# A minibinder against a Solanoideae peptidase A2 domain-containing protein

Target sequence: MVDFPREVDTPHVQLDIYSSKWDKSVQVIALMDTGAASTILNAAVIPDDKWISHFQNSSTPSKEILTTKLITKHPFVIKFFPGLQFRTKLLGSAVPGRDLIIGFDIYTKLMDRLERE

Starting binder, 93 residues: SRIRRLLRRLGRIVRRMRRAAQDGDPEKRREVIRKLAEIAFVLAIKLMKEIAKEDDEDDEDDDDDEVLTIAAFARASPRFRIVFKLARIFMRQ

The site combines a hydrophobic surface (target V13, M32, F80, F81, L84 and the helical stretch from F104 to L114) with loops around target P11 and D33–G35. The binder meets it mainly through helix 2, supported by helices 3 and 4. All structures and binding outcomes here are computational predictions, and none has been measured. Mutations are always in the binder, and each round starts from the running best.

## Helix 3 and the target's D33 loop

Round 1 makes D65M, and predicted affinity is about unchanged. Neither aspartate nor methionine keeps a stable contact with the target from this spot in helix 3, so D65 stays.

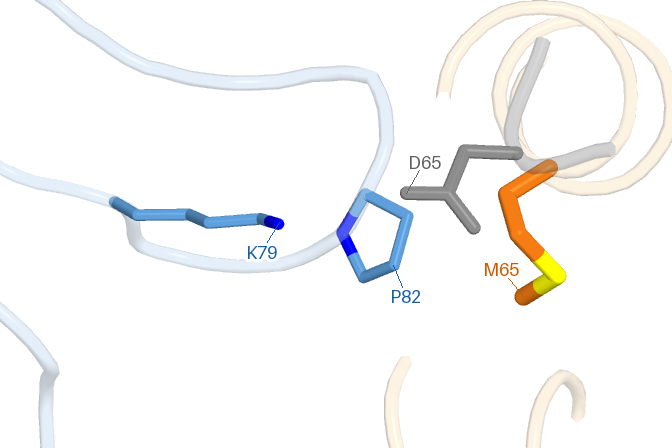
D65M near target K79 and P82, with the old side chain gray, the new one orange and target residues blue. Dashes in these pictures mark polar contacts in a single prediction; the text goes by what most predictions agree on, which may be fewer bonds.

Round 2 makes E38N in helix 2, which strongly favors binding in the model. The glutamate lies against target P11, M32 and T34 and hydrogen-bonds to T34, but its charge sits close to target D33. The shorter, neutral asparagine keeps the T34 bonds and adds one to the backbone of target M32. The binder repositions, and its R34 forms a salt bridge with D33. Removing repulsion while preserving hydrogen bonding probably explains the gain. E38N is carried forward.

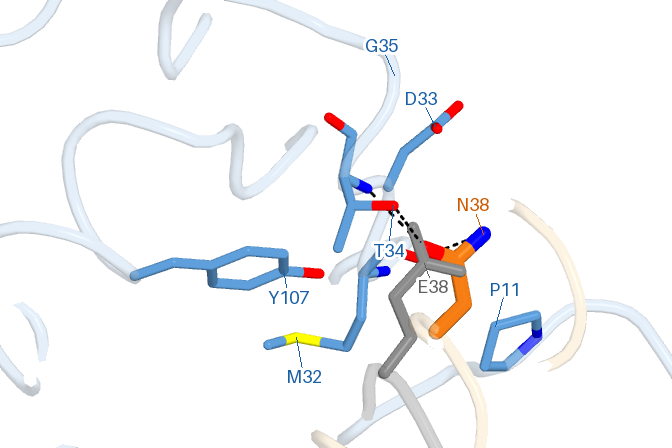
E38N among target P11, M32, D33 and T34.

## The hydrophobic surface and the center of helix 2

Round 3 pairs M48R with R92F, and the model suggests that they greatly hinder recognition. Binder M48 rests on target F81, L84 and L110. Arginine leaves F81 and L110 and forms a salt bridge with target E117, close to the like charge of target R113. Binder F92, in a loop, newly reaches target G35–A37 and F104. Putting charge on a hydrophobic patch may be costly, but either mutation could be responsible.

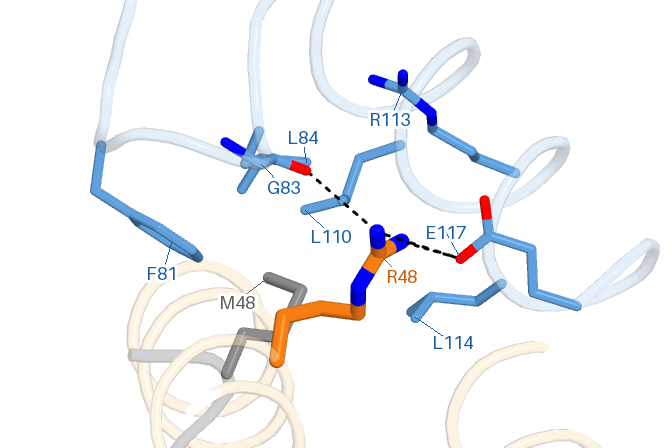
M48R beside target F81, L84, L110, R113 and E117.

Round 4, K49I with F73I, is a predicted step backward from the running best. Binder position 49 still touches target F81, and position 73, in helix 3, still touches target L114. Nearby, binder V42 loses target V13 and binder M48 loses target L110. The fit may be looser, though the cause cannot be assigned to one mutation.

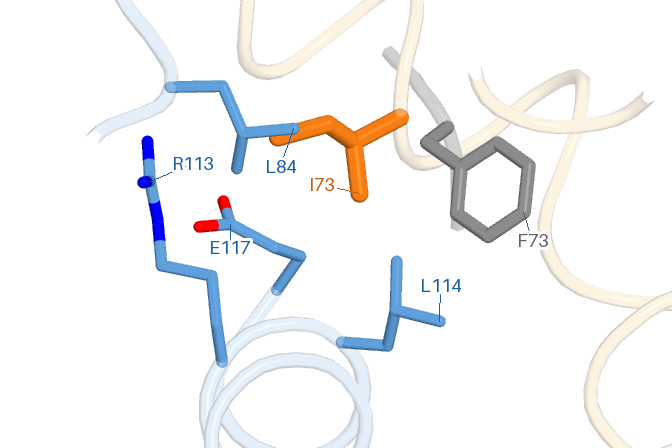
F73I near target L84, R113, L114 and E117.

Round 5 combines K49E and F84V, and predicted affinity falls sharply. The glutamate keeps the contact with target F81. In helix 4, binder F84 spans target F104, Y107, T108 and M111, whereas valine reaches only M111. Losing the ring's coverage is a plausible cause, although the charge reversal at 49 may contribute.

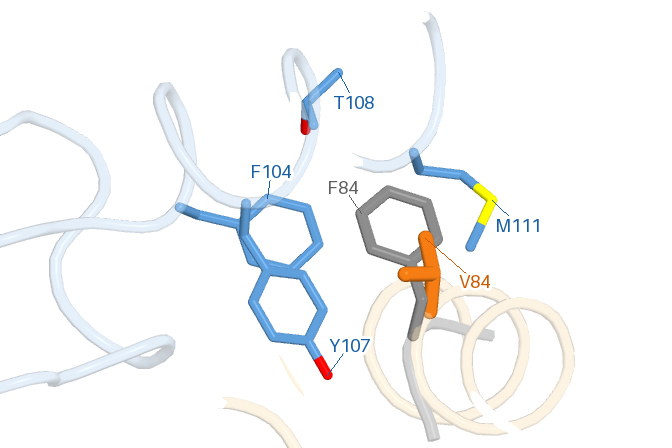
F84V facing target F104, Y107, T108 and M111.

Round 6 introduces N38K and F41W, which strongly disfavor binding in the model. Beforehand, binder N38 hydrogen-bonds to the target's D33 loop, and binder F41 lies against target M32, Y107 and L110. The variant cannot be placed reliably on the target, so its contacts are unknown. Both replacements are larger and may crowd the center of the interface.

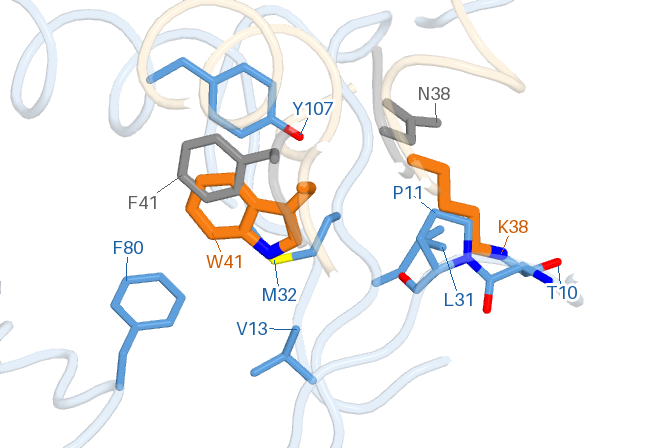
N38K and F41W laid onto the earlier design's pose, near target P11, V13, M32, F80 and Y107.

Round 7 makes M48W, and the model suggests that it hinders recognition. Tryptophan keeps methionine's partners, target F81, L84 and L110, and extends to target R113, L114 and E117. The wider reach brings no benefit, perhaps because a rigid ring fits this patch less well than a flexible chain. The running best still carries only E38N.

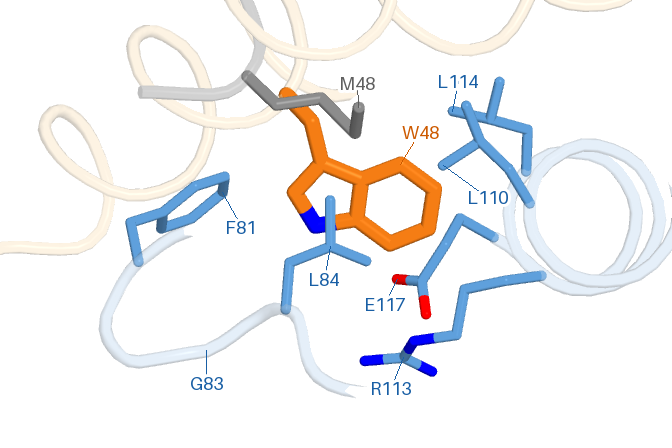
M48W against target F81, L84, L110, R113, L114 and E117.

## The rim of the interface

Round 8, R9K in helix 1 with D55L in helix 2, is a predicted improvement over the running best. Neither position holds a consistent target contact before or after, so the contacts do not explain the gain. Both mutations are carried forward.

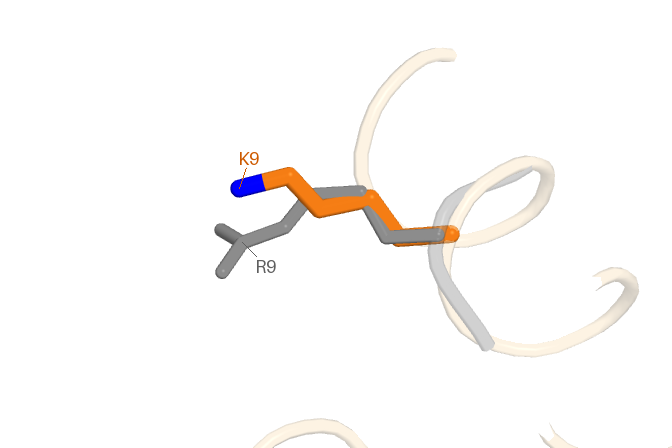
R9K, with no target residue close enough to be drawn.

Round 9 makes K35H in helix 2, leaving predicted affinity about the same. The lysine has no lasting partner on the target, and histidine only grazes target D9, as fits a peripheral position. K35 stays.

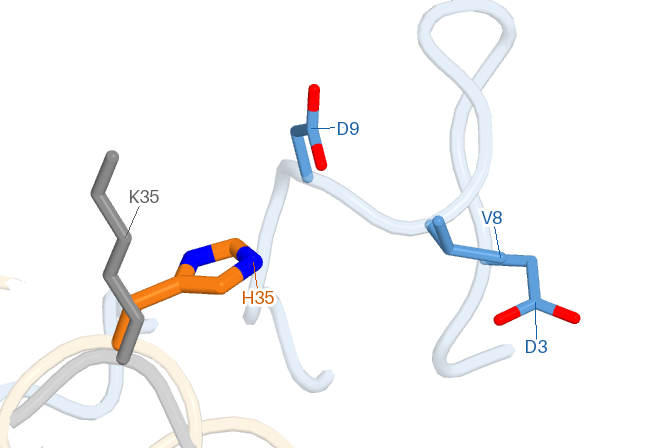
K35H near target D3, V8 and D9.

Round 10 pairs R30M with E66D, which disfavors binding in the model. Binder R30, in helix 2, hydrogen-bonds to the backbone of target P61 and lies along target K63 despite their like charges. Methionine cannot donate that bond and only brushes P61. In helix 3, D66 keeps the glutamate's contact with target G83 and salt bridge to target R113. The lost hydrogen bond is the more visible cost, though it is not isolated.

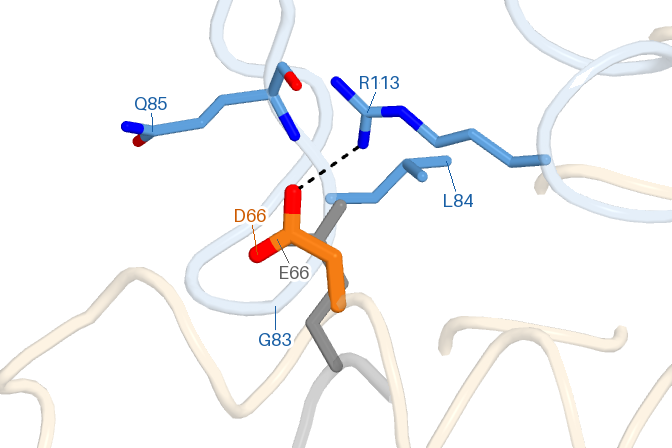
E66D beside target G83, L84 and R113.

Round 11 makes E66L, and the model suggests that it hinders recognition. Leucine still touches target G83 but cannot pair with target R113, so that salt bridge appears useful. E66 stays.

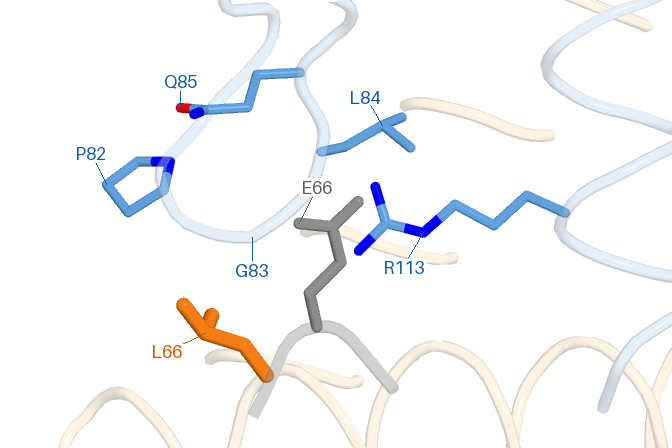
E66L beside target G83, L84 and R113.

## Helix 2 along target P11 and F81

Round 12, V42A with R81K, is a computed improvement over the running best. Binder V42 contacts target P11, V13 and M32, while alanine keeps only P11. In helix 4, binder R81 lies against target M111, which lysine scarcely reaches. Binder A37 gains target T34, and binder I45 loses target F81. Smaller side chains may let the binder settle more comfortably, but neither mutation can be credited alone. Both are carried forward.

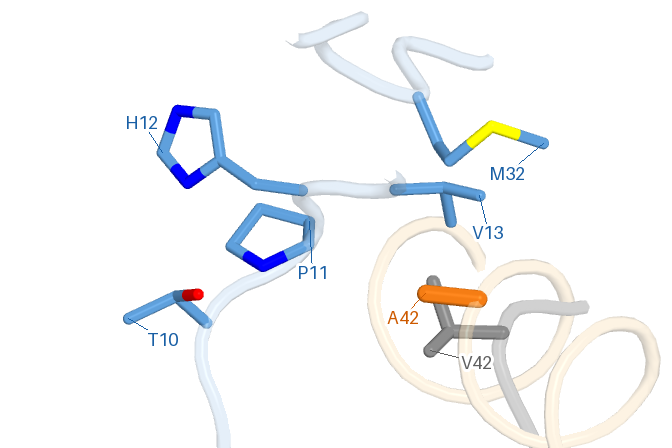
V42A facing target P11, V13 and M32.

Round 13 combines I39V and K49Q, and predicted affinity is greatly reduced. At binder position 39, valine keeps target V8 but loses target P11. Binder Q49 trades the lysine's contact with target F81 for hydrogen bonds to the backbone of target Q14 and F80. The binder moves, and its R30 lets go of target P61 and K63. The new bonds apparently do not make up for these losses.

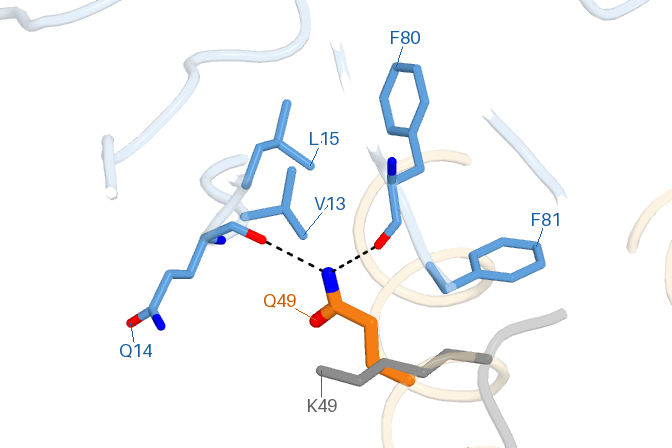
K49Q near target Q14, F80 and F81.

Round 14 makes A44Y, which strongly disfavors binding in the model. The alanine has no regular target contact. Tyrosine reaches target L110 and L114, while binder M48 loses target L84 and L110, and binder E66 loses target G83. The ring seems to wedge into space its neighbors need.

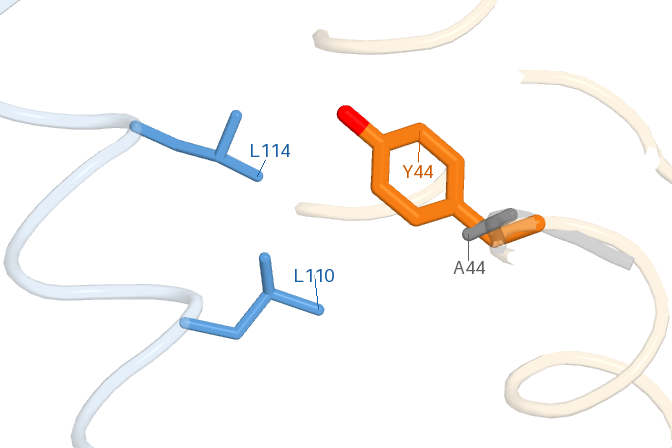
A44Y against target L110 and L114.

Round 15 pairs L43V with M48R, and the model suggests that recognition suffers greatly. Binder position 43 makes no sustained target contact either way. Binder R48 keeps target F81 and pairs with target E117, but gives up target L84 and L110. The binder shifts, and its R30 and R34 leave target P61. As in round 3, the salt bridge seems a poor exchange for hydrophobic contact, although M48R is again not tested alone.

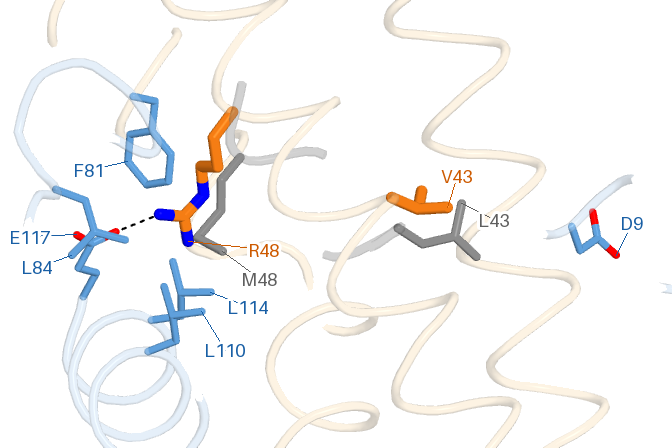
M48R and L43V with target D9, F81, L84, L110 and E117.

## Helix 4 and target F104

Round 16, M91L with R92F, is a large predicted step backward. Leucine keeps methionine's contact with target T34. Binder R92 has no stable target partner, whereas phenylalanine covers target T34–A37 and F104, and binder R30 slips off target K63. The ring may crowd the loop that binder N38 holds, but M91L could also matter.

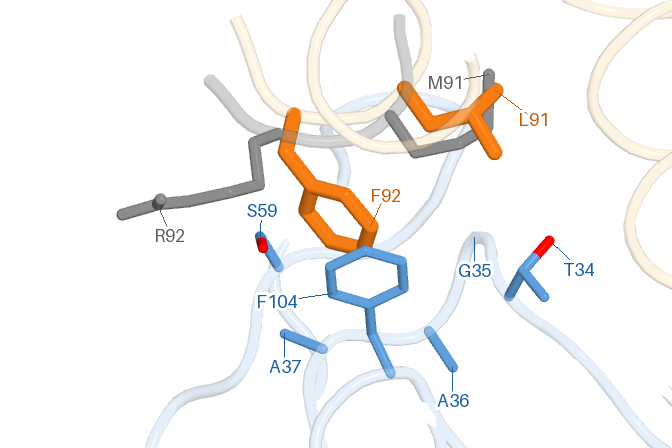
M91L and R92F beside target T34–A37 and F104.

Round 17 makes R88K, and predicted affinity is reduced. Both side chains touch target F104, so the contacts offer no clear explanation. Arginine's flat guanidinium group may suit the aromatic ring better.

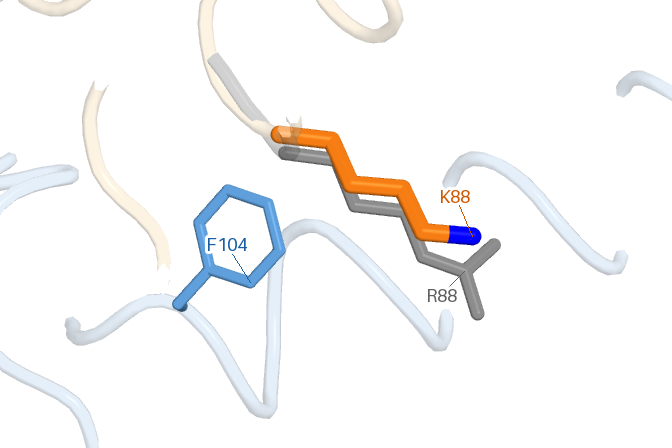
R88K next to target F104.

Round 18 applies M48R and R92F to the current running best, and the pair strongly disfavors binding in the model. Binder R48 retains only target F81, while binder F92 now lands on target F104, T108 and M111. The binder changes position, gaining a salt bridge from its R88 to target E115 but losing the hold of its R30 on target P61 and K63. Lost contact at 48 and displacement by the ring are both plausible causes.

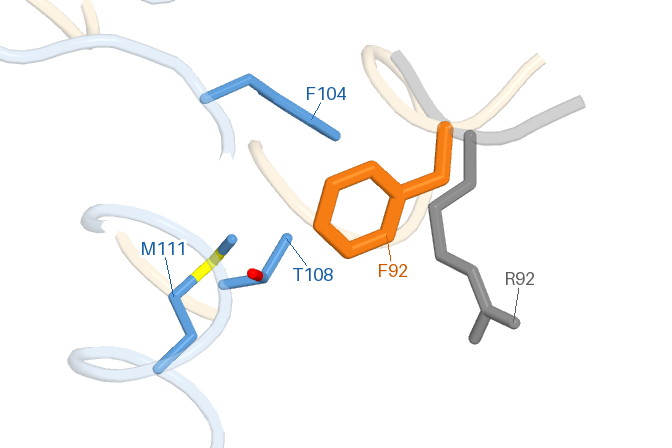
R92F near target F104, T108 and M111, with the old binder laid onto the new pose.

## The resulting design

The best design overall comes from round 12 and carries R9K, E38N, V42A, D55L and R81K. It is predicted to bind far better than the start, with a confidently modelled interface. In this model binder K9 also forms a salt bridge with target D9, which is not seen in round 8.

Final sequence: SRIRRLLRKLGRIVRRMRRAAQDGDPEKRREVIRKLANIAFALAIKLMKEIAKELDEDDEDDDDDEVLTIAAFARASPRFKIVFKLARIFMRQ

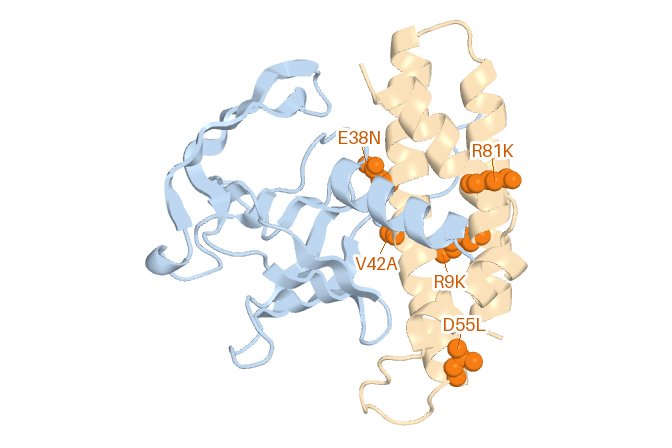
The whole final complex, with the target pale blue, the binder pale orange and side chains that differ from the start as orange spheres.

## What the target wants

The predictions most clearly favor a short, neutral hydrogen-bonding side chain at binder position 38, where asparagine engages target M32 and T34 without placing negative charge beside target D33.

The modelled hydrophobic contact comes from binder F41 on target Y107 and L110, binder I45 on target V13 and F80, binder M48 on target F81, L84 and L110, and binder F73 and F84 on the target's F104–L114 stretch. Flexible methionine suits 48, and alanine suits 44. Alanine at 42 and aromatic rings at 73 and 84 are supported only by paired mutations.

Around the edge, the predictions favor glutamate at binder 66 for target R113 and arginine at binder 88 for target F104. With less certainty, they favor keeping binder R30 for the target P61 backbone and binder K49 for target F81.

They disfavor bulky rings at binder 44 and 48, and every tested combination containing M48R or R92F. Those variants all add contacts yet are predicted to bind less well, so a new contact is worth weighing against whatever it displaces.